# Mutations at the interface of a nanobody and a hydrogenase maturation protease

The nanobody covers a largely helical surface of a hydrogenase maturation protease from Pseudomonadota, where exposed hydrophobic side chains lie beside acidic residues and arginines. All structures and outcomes described here are computed, and none has been measured in an experiment.

Target sequence: MSIDKEATLILGVGNTLLTDEGAGIHALNHLESLYPDTPHLTFLDGGTLSFTLAAYIEECNNLIVFDAAELHQPAGSVSAFVGEEMDEFLGRARRSAHEVALLDLIDIARLTGHMPEHRALIGIQPETIEWGMEPSDVVRAGIDKARDEAVTLIEQWHPSGEERVATVA

Starting nanobody: QWQLVESGGGLVQAGGSLRLSCTASGFTFEGRSIGWYRQTAGNEREWVAFILGSDYTRYADSVKGRFTISRDNAKNTVYLQMNSLKPEDTAVYYCATYDGEDYDELSWGQGTPVTVSS

Modelled complex:
Amino acid sequence: MSIDKEATLILGVGNTLLTDEGAGIHALNHLESLYPDTPHLTFLDGGTLSFTLAAYIEECNNLIVFDAAELHQPAGSVSAFVGEEMDEFLGRARRSAHEVALLDLIDIARLTGHMPEHRALIGIQPETIEWGMEPSDVVRAGIDKARDEAVTLIEQWHPSGEERVATVA
Amino acid sequence: QWQLVESGGGLVQAGGSLRLSCTASGFTFEGRSIGWYRQTAGNEREWVAFILGSDYTRYADSVKGRFTISRDNAKNTVYLQMNSLKPEDTAVYYCATYDGEDYDELSWGQGTPVTVSS
Repeated sequence: MSIDKEATLILGVGNTLLTDEGAGIHALNHLESLYPDTPHLTFLDGGTLSFTLAAYIEECNNLIVFDAAELHQPAGSVSAFVGEEMDEFLGRARRSAHEVALLDLIDIARLTGHMPEHRALIGIQPETIEWGMEPSDVVRAGIDKARDEAVTLIEQWHPSGEERVATVA
Repeated sequence: QWQLVESGGGLVQAGGSLRLSCTASGFTFEGRSIGWYRQTAGNEREWVAFILGSDYTRYADSVKGRFTISRDNAKNTVYLQMNSLKPEDTAVYYCATYDGEDYDELSWGQGTPVTVSS
């Protein structure tokens, strides 16, 4: 099966009813607003993750995941875990329920031979997780930083990295 | 130094059963995602069944209802119970998992051949 090299899945993870736990979904929505009518980008609200998402991951060439994550950094901090760094982060001993579920989804792609060529997790350090539809102020700034990290990766992974050469014989 | 060793293959009549075993040494299967695969001559290996670190299992459509994957952590072994075998199940069967130090590549056992005669 041939996968379009541009095919990119942007997956937001979390629960917007729990303040900063929804940061991944907020970052997804912020990023989507920058890319109207961009068919090679698929923006998917993954919620708290289910195995039905495996097909989406298996069908893309590039994967970006946004999630509220424990980074051991100040609240609102953002870290991008690219390629093997994502795998190492998800393989650590103390993982959230989201990280366990995401590792399962990645493992399905790995075991079926449909691992995306490029992958990244963009983690946002939460401040508070309580009932509420709005992230904390410090995490709001982190959401914008996470969006900007994703823009950088999208541009880096775009197959037009080859320079077009005009030849006049 | 870690290894995967498959066993339990052989010759069986159609409609029969076999249980394949995959035993790990040098690392543990607990919490790991492991797959069973099969390969016929001239073709790529195809996945047959897998069990995730969470113990979620999935089967290829061609074997669903006939094959069962399971794990025994005390024996560091994953099994593939194959029932109602058909001639088209004839293949070399392999187990695989990723090495915790190289997430981009699955590591394979040597394989165990299964022949199902009519």

Residues are numbered sequentially along each chain, without an antibody numbering scheme. At the outset, the binder's CDR2 and framework cover target Phe51, Ile108, Leu111 and Thr112, and binder Ser33 and Ser54 hydrogen-bond to target Asp107 and Asp104, respectively. CDR3 faces target Glu84, Asp87, Glu88, Arg110 and Arg119.

## S54K, Y103L and D104A

Together, S54K, Y103L and D104A give a far poorer predicted binder than the starting design. Binder Ser54 loses the hydroxyl that bonds to target Asp104, Tyr103 the ring that rests on target Asp87 and Glu88, and binder Asp104 the charge that pairs with target Arg119. The variant cannot be placed reliably, and any of these losses may contribute.

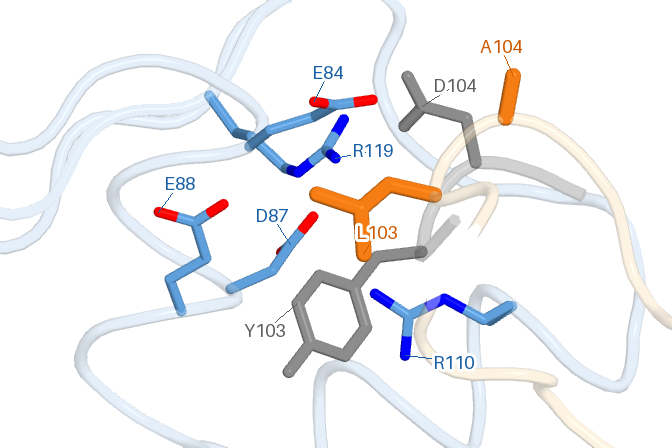
Y103L and D104A, overlaid on the earlier pose near target Glu84, Asp87, Glu88, Arg110 and Arg119, with old side chains gray, new ones orange and target residues blue. Here and below, any dashes link polar atoms that lie close in one sampled model; the text follows the consensus of the predictions, so the two can differ.

## L106E

With L106E alone, predicted affinity is much lower. Leu106 in CDR3 only grazes target Arg110 and Leu111, yet glutamate here leaves no dependable pose. A charge may be costly beside the hydrophobic patch, or the leucine may support the shape of its loop.

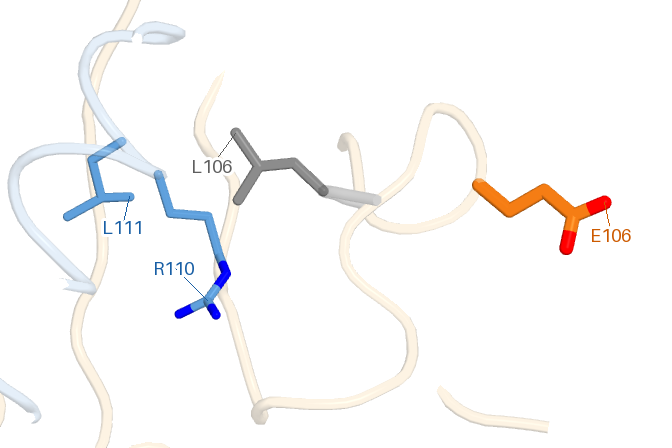
L106E, overlaid on the earlier pose beside target Arg110 and Leu111.

## I34S, Y56V and L106Q

The modelled interaction gets much weaker with I34S, Y56V and L106Q. Binder Tyr56 in CDR2 lies against target Phe51, which valine may be too short to reach. The other mutations put polar groups in place of hydrophobic ones bordering target Leu111. No convincing pose remains, and the effects cannot be separated.

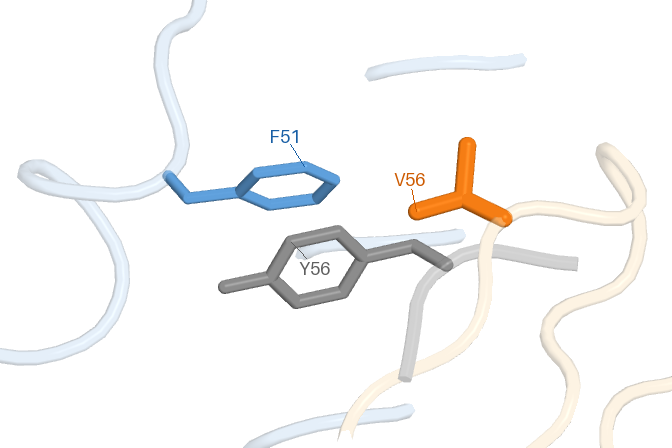
Y56V beside target Phe51.

## G100E

G100E, in CDR3, raises predicted affinity and is carried forward. Neither residue makes lasting contact with the target, but binder Tyr103 now also rests against target Glu84, and binder Asp104 is no longer close to the like charge of target Asp87. The benefit is presumably indirect, perhaps because replacing a flexible glycine changes how the loop sits.

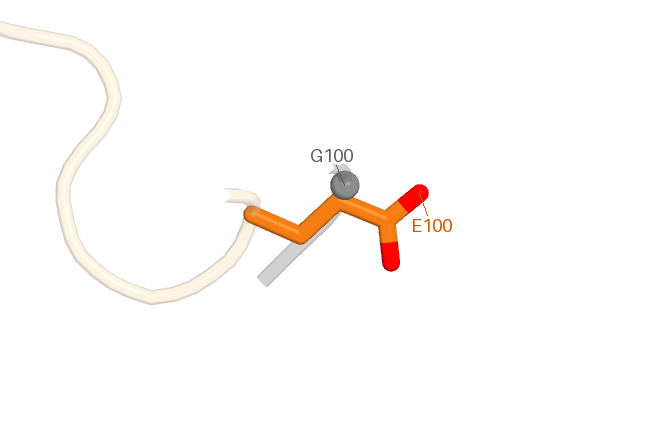
G100E, with no target residue near enough to draw.

## I34V, S54R and D102N

Adding I34V, S54R and D102N makes a much poorer predicted binder than the best design so far. Neutralizing binder Asp102 might be expected to ease repulsion from target Glu84, but the variant has no reliable placement. As with S54K, a long basic side chain replaces the serine that bonds to target Asp104. Fit may matter more than charge here, although neither substitution is tested alone.

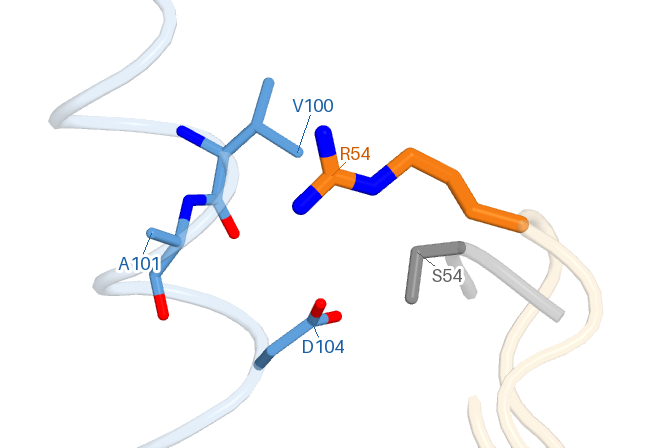
S54R, overlaid on the earlier pose near target Val100, Ala101 and Asp104.

## T28S, G31D and G53S

Predicted affinity is essentially unchanged by T28S, G31D and G53S, and the variant is not kept. The two CDR1 positions have no persistent target contact before or after. In CDR2, Ser53 brushes target Leu103, Asp104 and Asp107, whereas glycine reaches only the first aspartate. Binder Asp104 also returns to the vicinity of target Asp87.

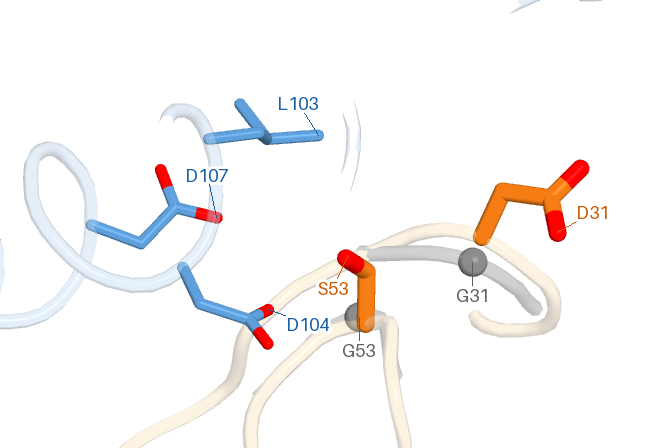
G53S and G31D, with target Leu103, Asp104 and Asp107.

## G53S, D99T and E105N

With G53S, D99T and E105N, the modelled interaction gets stronger, and all three join G100E in the best design so far. Binder Ser53 makes the same light contacts as in the previous variant, while CDR3 positions 99 and 105 still have no stable partner. Nearby, binder Tyr98 gains packing and a hydrogen bond with target Asp107, although binder Asp104 again nears target Asp87. Shedding two negative charges may suit this acidic surface, but no single mutation can be credited.

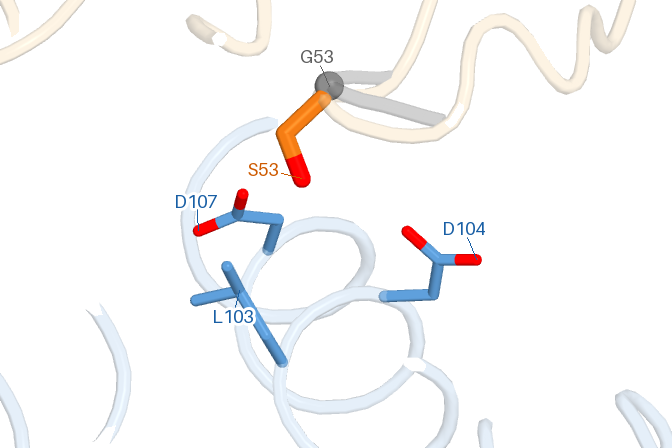
G53S beside target Leu103, Asp104 and Asp107.

## Y98H

Y98H lowers predicted affinity. Histidine at this CDR3 position still lies against target Arg110 but loses the tyrosine's packing and hydrogen bond with target Asp107, probably because it is shorter. Contact between framework Trp47 and target Thr112 is also lost.

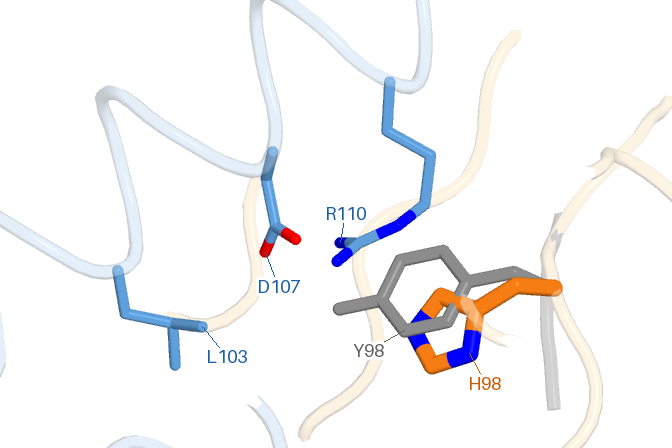
Y98H among target Leu103, Asp107 and Arg110.

## F50N, Y103L and D104L

The variant carrying F50N, Y103L and D104L is a far poorer predicted binder. Phe50 in CDR2 covers target Ile108 and Leu111, a nonpolar surface ill suited to asparagine. The CDR3 leucines remove the tyrosine ring and the charge facing target Arg119. Both parts of the interface are altered at once, and no trustworthy pose emerges.

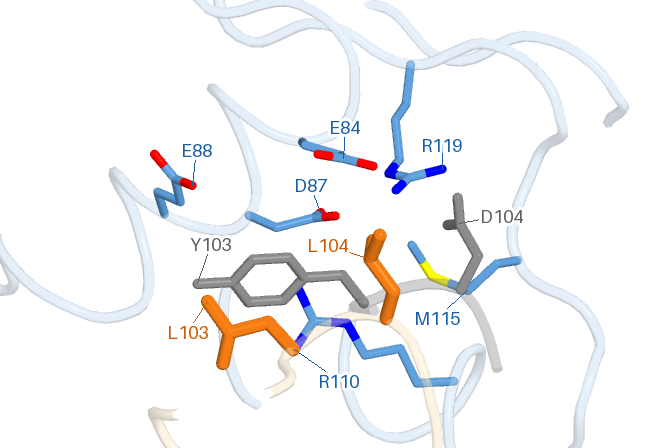
Y103L and D104L, with target Glu84, Asp87, Glu88, Arg110, Met115 and Arg119.

## S53G, E100G and E101Y

Predicted affinity falls sharply with S53G, E100G and E101Y. Two retained mutations revert to glycine, and none of the three new residues holds a target contact. The pose shifts, taking binder Tyr103 off target Glu84 and Glu88. Binder Phe50 gains contact with target Thr112, and binder Arg58 forms a salt bridge with target Glu58, but these do not compensate. More flexible loops are one possible cause.

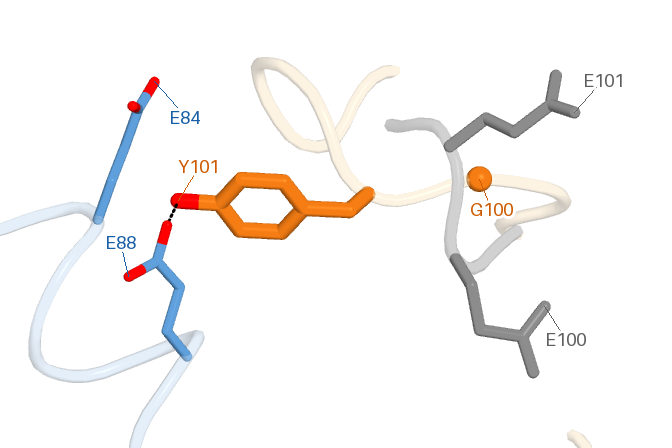
E101Y and E100G near target Glu84 and Glu88, with the old binder overlaid on the new pose.

## I34L, Y103A and D104Q

I34L, Y103A and D104Q greatly weaken the modelled interaction. Binder Leu34, like isoleucine, only skims target Leu111. Binder Ala103 keeps the backbone hydrogen bond to target Arg110 but loses the ring's packing against target Glu84, Asp87 and Glu88. Binder Gln104 exchanges the salt bridge for hydrogen bonds to target Asp87 and Arg119. The lost ring, the lost ion pair or both appear to outweigh the relief from repulsion.

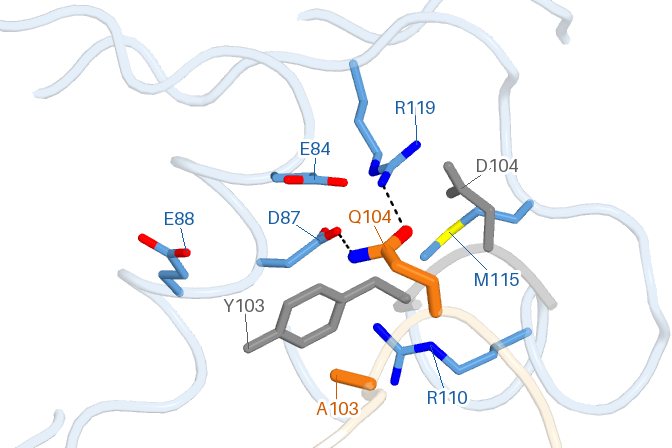
Y103A and D104Q, with target Glu84, Asp87, Glu88, Arg110, Met115 and Arg119.

## L52P, S53K and Y98W

Combining L52P, S53K and Y98W leaves predicted affinity far lower. Binder Leu52 sits against target Asp104 and Ile108, and proline could both remove this contact and distort CDR2. Lysine adds bulk next to it, while tryptophan lacks the tyrosine hydroxyl suited to target Asp107. The pose is too uncertain to distinguish these explanations.

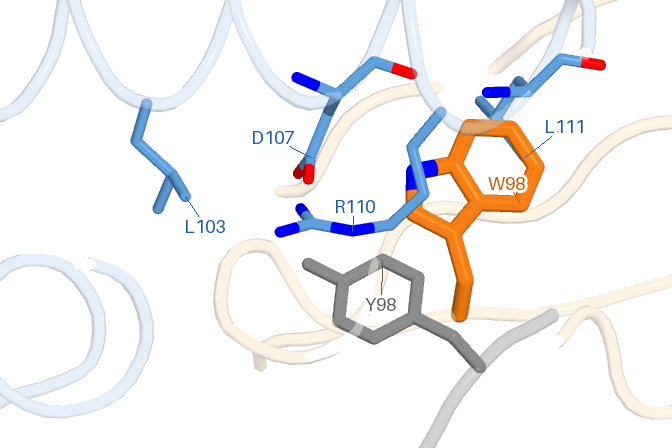
Y98W, overlaid on the earlier pose among target Leu103, Asp107, Arg110 and Leu111.

## D104E

D104E produces a poorer predicted binder. The longer CDR3 side chain loses the salt bridge to target Arg119 and lies against the similarly charged target Glu84, which loses its contact with binder Tyr103. Binder Phe50 and Arg58 again gain contacts with target Thr112 and Glu58, without making up the difference. Since charge is conserved, side-chain length seems to matter here.

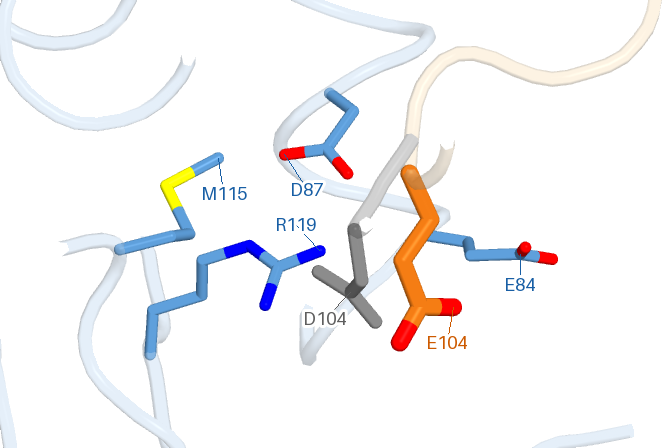
D104E, with target Glu84, Asp87, Met115 and Arg119.

## S33R, L52F and R58Q

After S33R, L52F and R58Q, the modelled interaction is much weaker. The binder adopts a different pose, in which positions 33 and 52 abandon target Asp107, Asp104 and Ile108. Its Arg33 bonds to the backbone of target Leu71, its Phe52 meets target Ser79, Phe81 and Glu85, and its Gln58 bonds to target Gln73, Val78 and Ser79. The larger residues at 33 and 52 may not fit the original site.

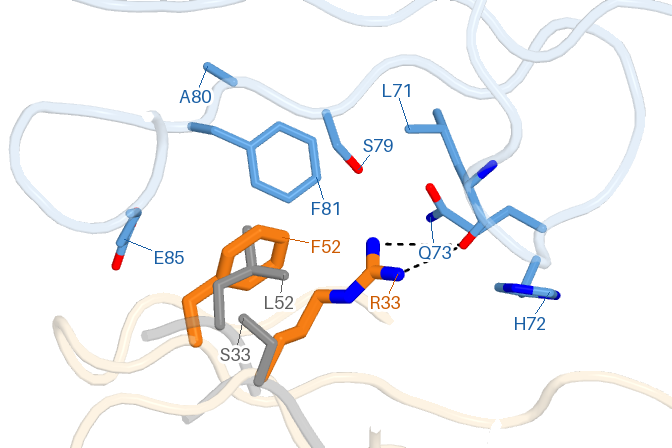
L52F and S33R near target Leu71, Gln73, Ser79, Phe81 and Glu85, with the old binder overlaid on the new pose.

## F29V, G31D and T57I

F29V, G31D and T57I yield a better predicted binder, which becomes the best design so far. None of these CDR1 and CDR2 positions engages the target consistently, before or after mutation, so the contacts do not explain the gain.

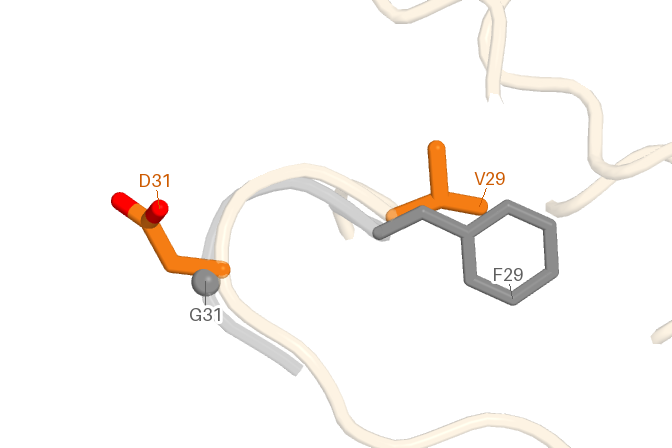
F29V and G31D, with no target residue near enough to draw.

## S33F, G35K and S54E

With S33F, G35K and S54E, predicted affinity is far lower. The binder loses both serines that bond to target aspartates, and its Glu54 would bring a negative charge toward target Asp104. Lysine also replaces a CDR1 glycine at the edge of target Leu111. Crowding and repulsion are plausible causes, but there is no reliable pose to confirm them.

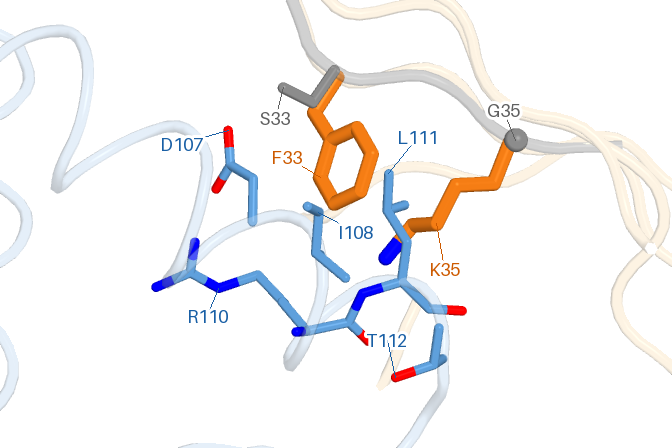
S33F and G35K, overlaid on the earlier pose near target Asp107, Ile108, Arg110, Leu111 and Thr112.

## The resulting design and what the predictions favor

The best design overall carries F29V, G31D, G53S, T57I, D99T, G100E and E105N, and is a far better predicted binder than the starting nanobody.

Final sequence: QWQLVESGGGLVQAGGSLRLSCTASGFTVEDRSIGWYRQTAGNEREWVAFILSSDYIRYADSVKGRFTISRDNAKNTVYLQMNSLKPEDTAVYYCATYTEEDYDNLSWGQGTPVTVSS

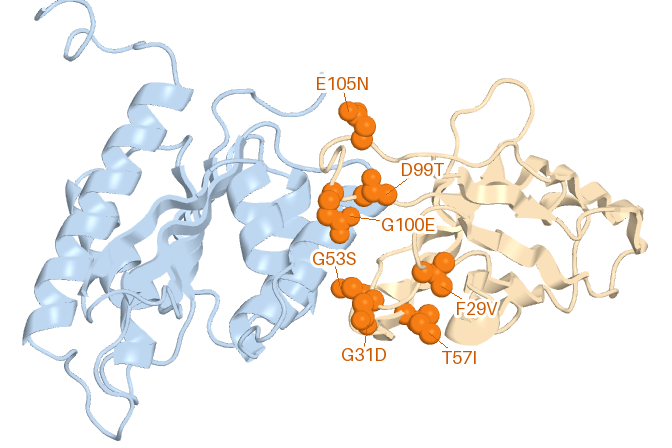
The final complex, with the target pale blue, the binder pale orange and side chains that differ from the start as orange spheres.

The predictions favor aromatic and aliphatic cover for the target's hydrophobic patch. Binder Trp47, Phe50, Leu52 and Tyr56 together cover target Phe51, Ile108, Leu111 and Thr112, while framework Tyr37 bonds to the backbone of target Leu111. Target Asp107 and Asp104 appear to suit small hydrogen-bond donors, supplied by binder Ser33 and Ser54. In CDR3, the favored residues are Tyr98, reaching target Asp107 and Arg110, Tyr103, lying across the acidic patch, and a short aspartate at 104, paired with target Arg119.

Single mutations argue against histidine at binder position 98 and glutamate at 104 or 106. Combined mutations argue, less directly, against bulky or charged residues at 33 and 54 and against removing the interface's aromatic rings. Every predicted gain leaves the main contact residues intact and comes from positions with little or no direct contact with the target.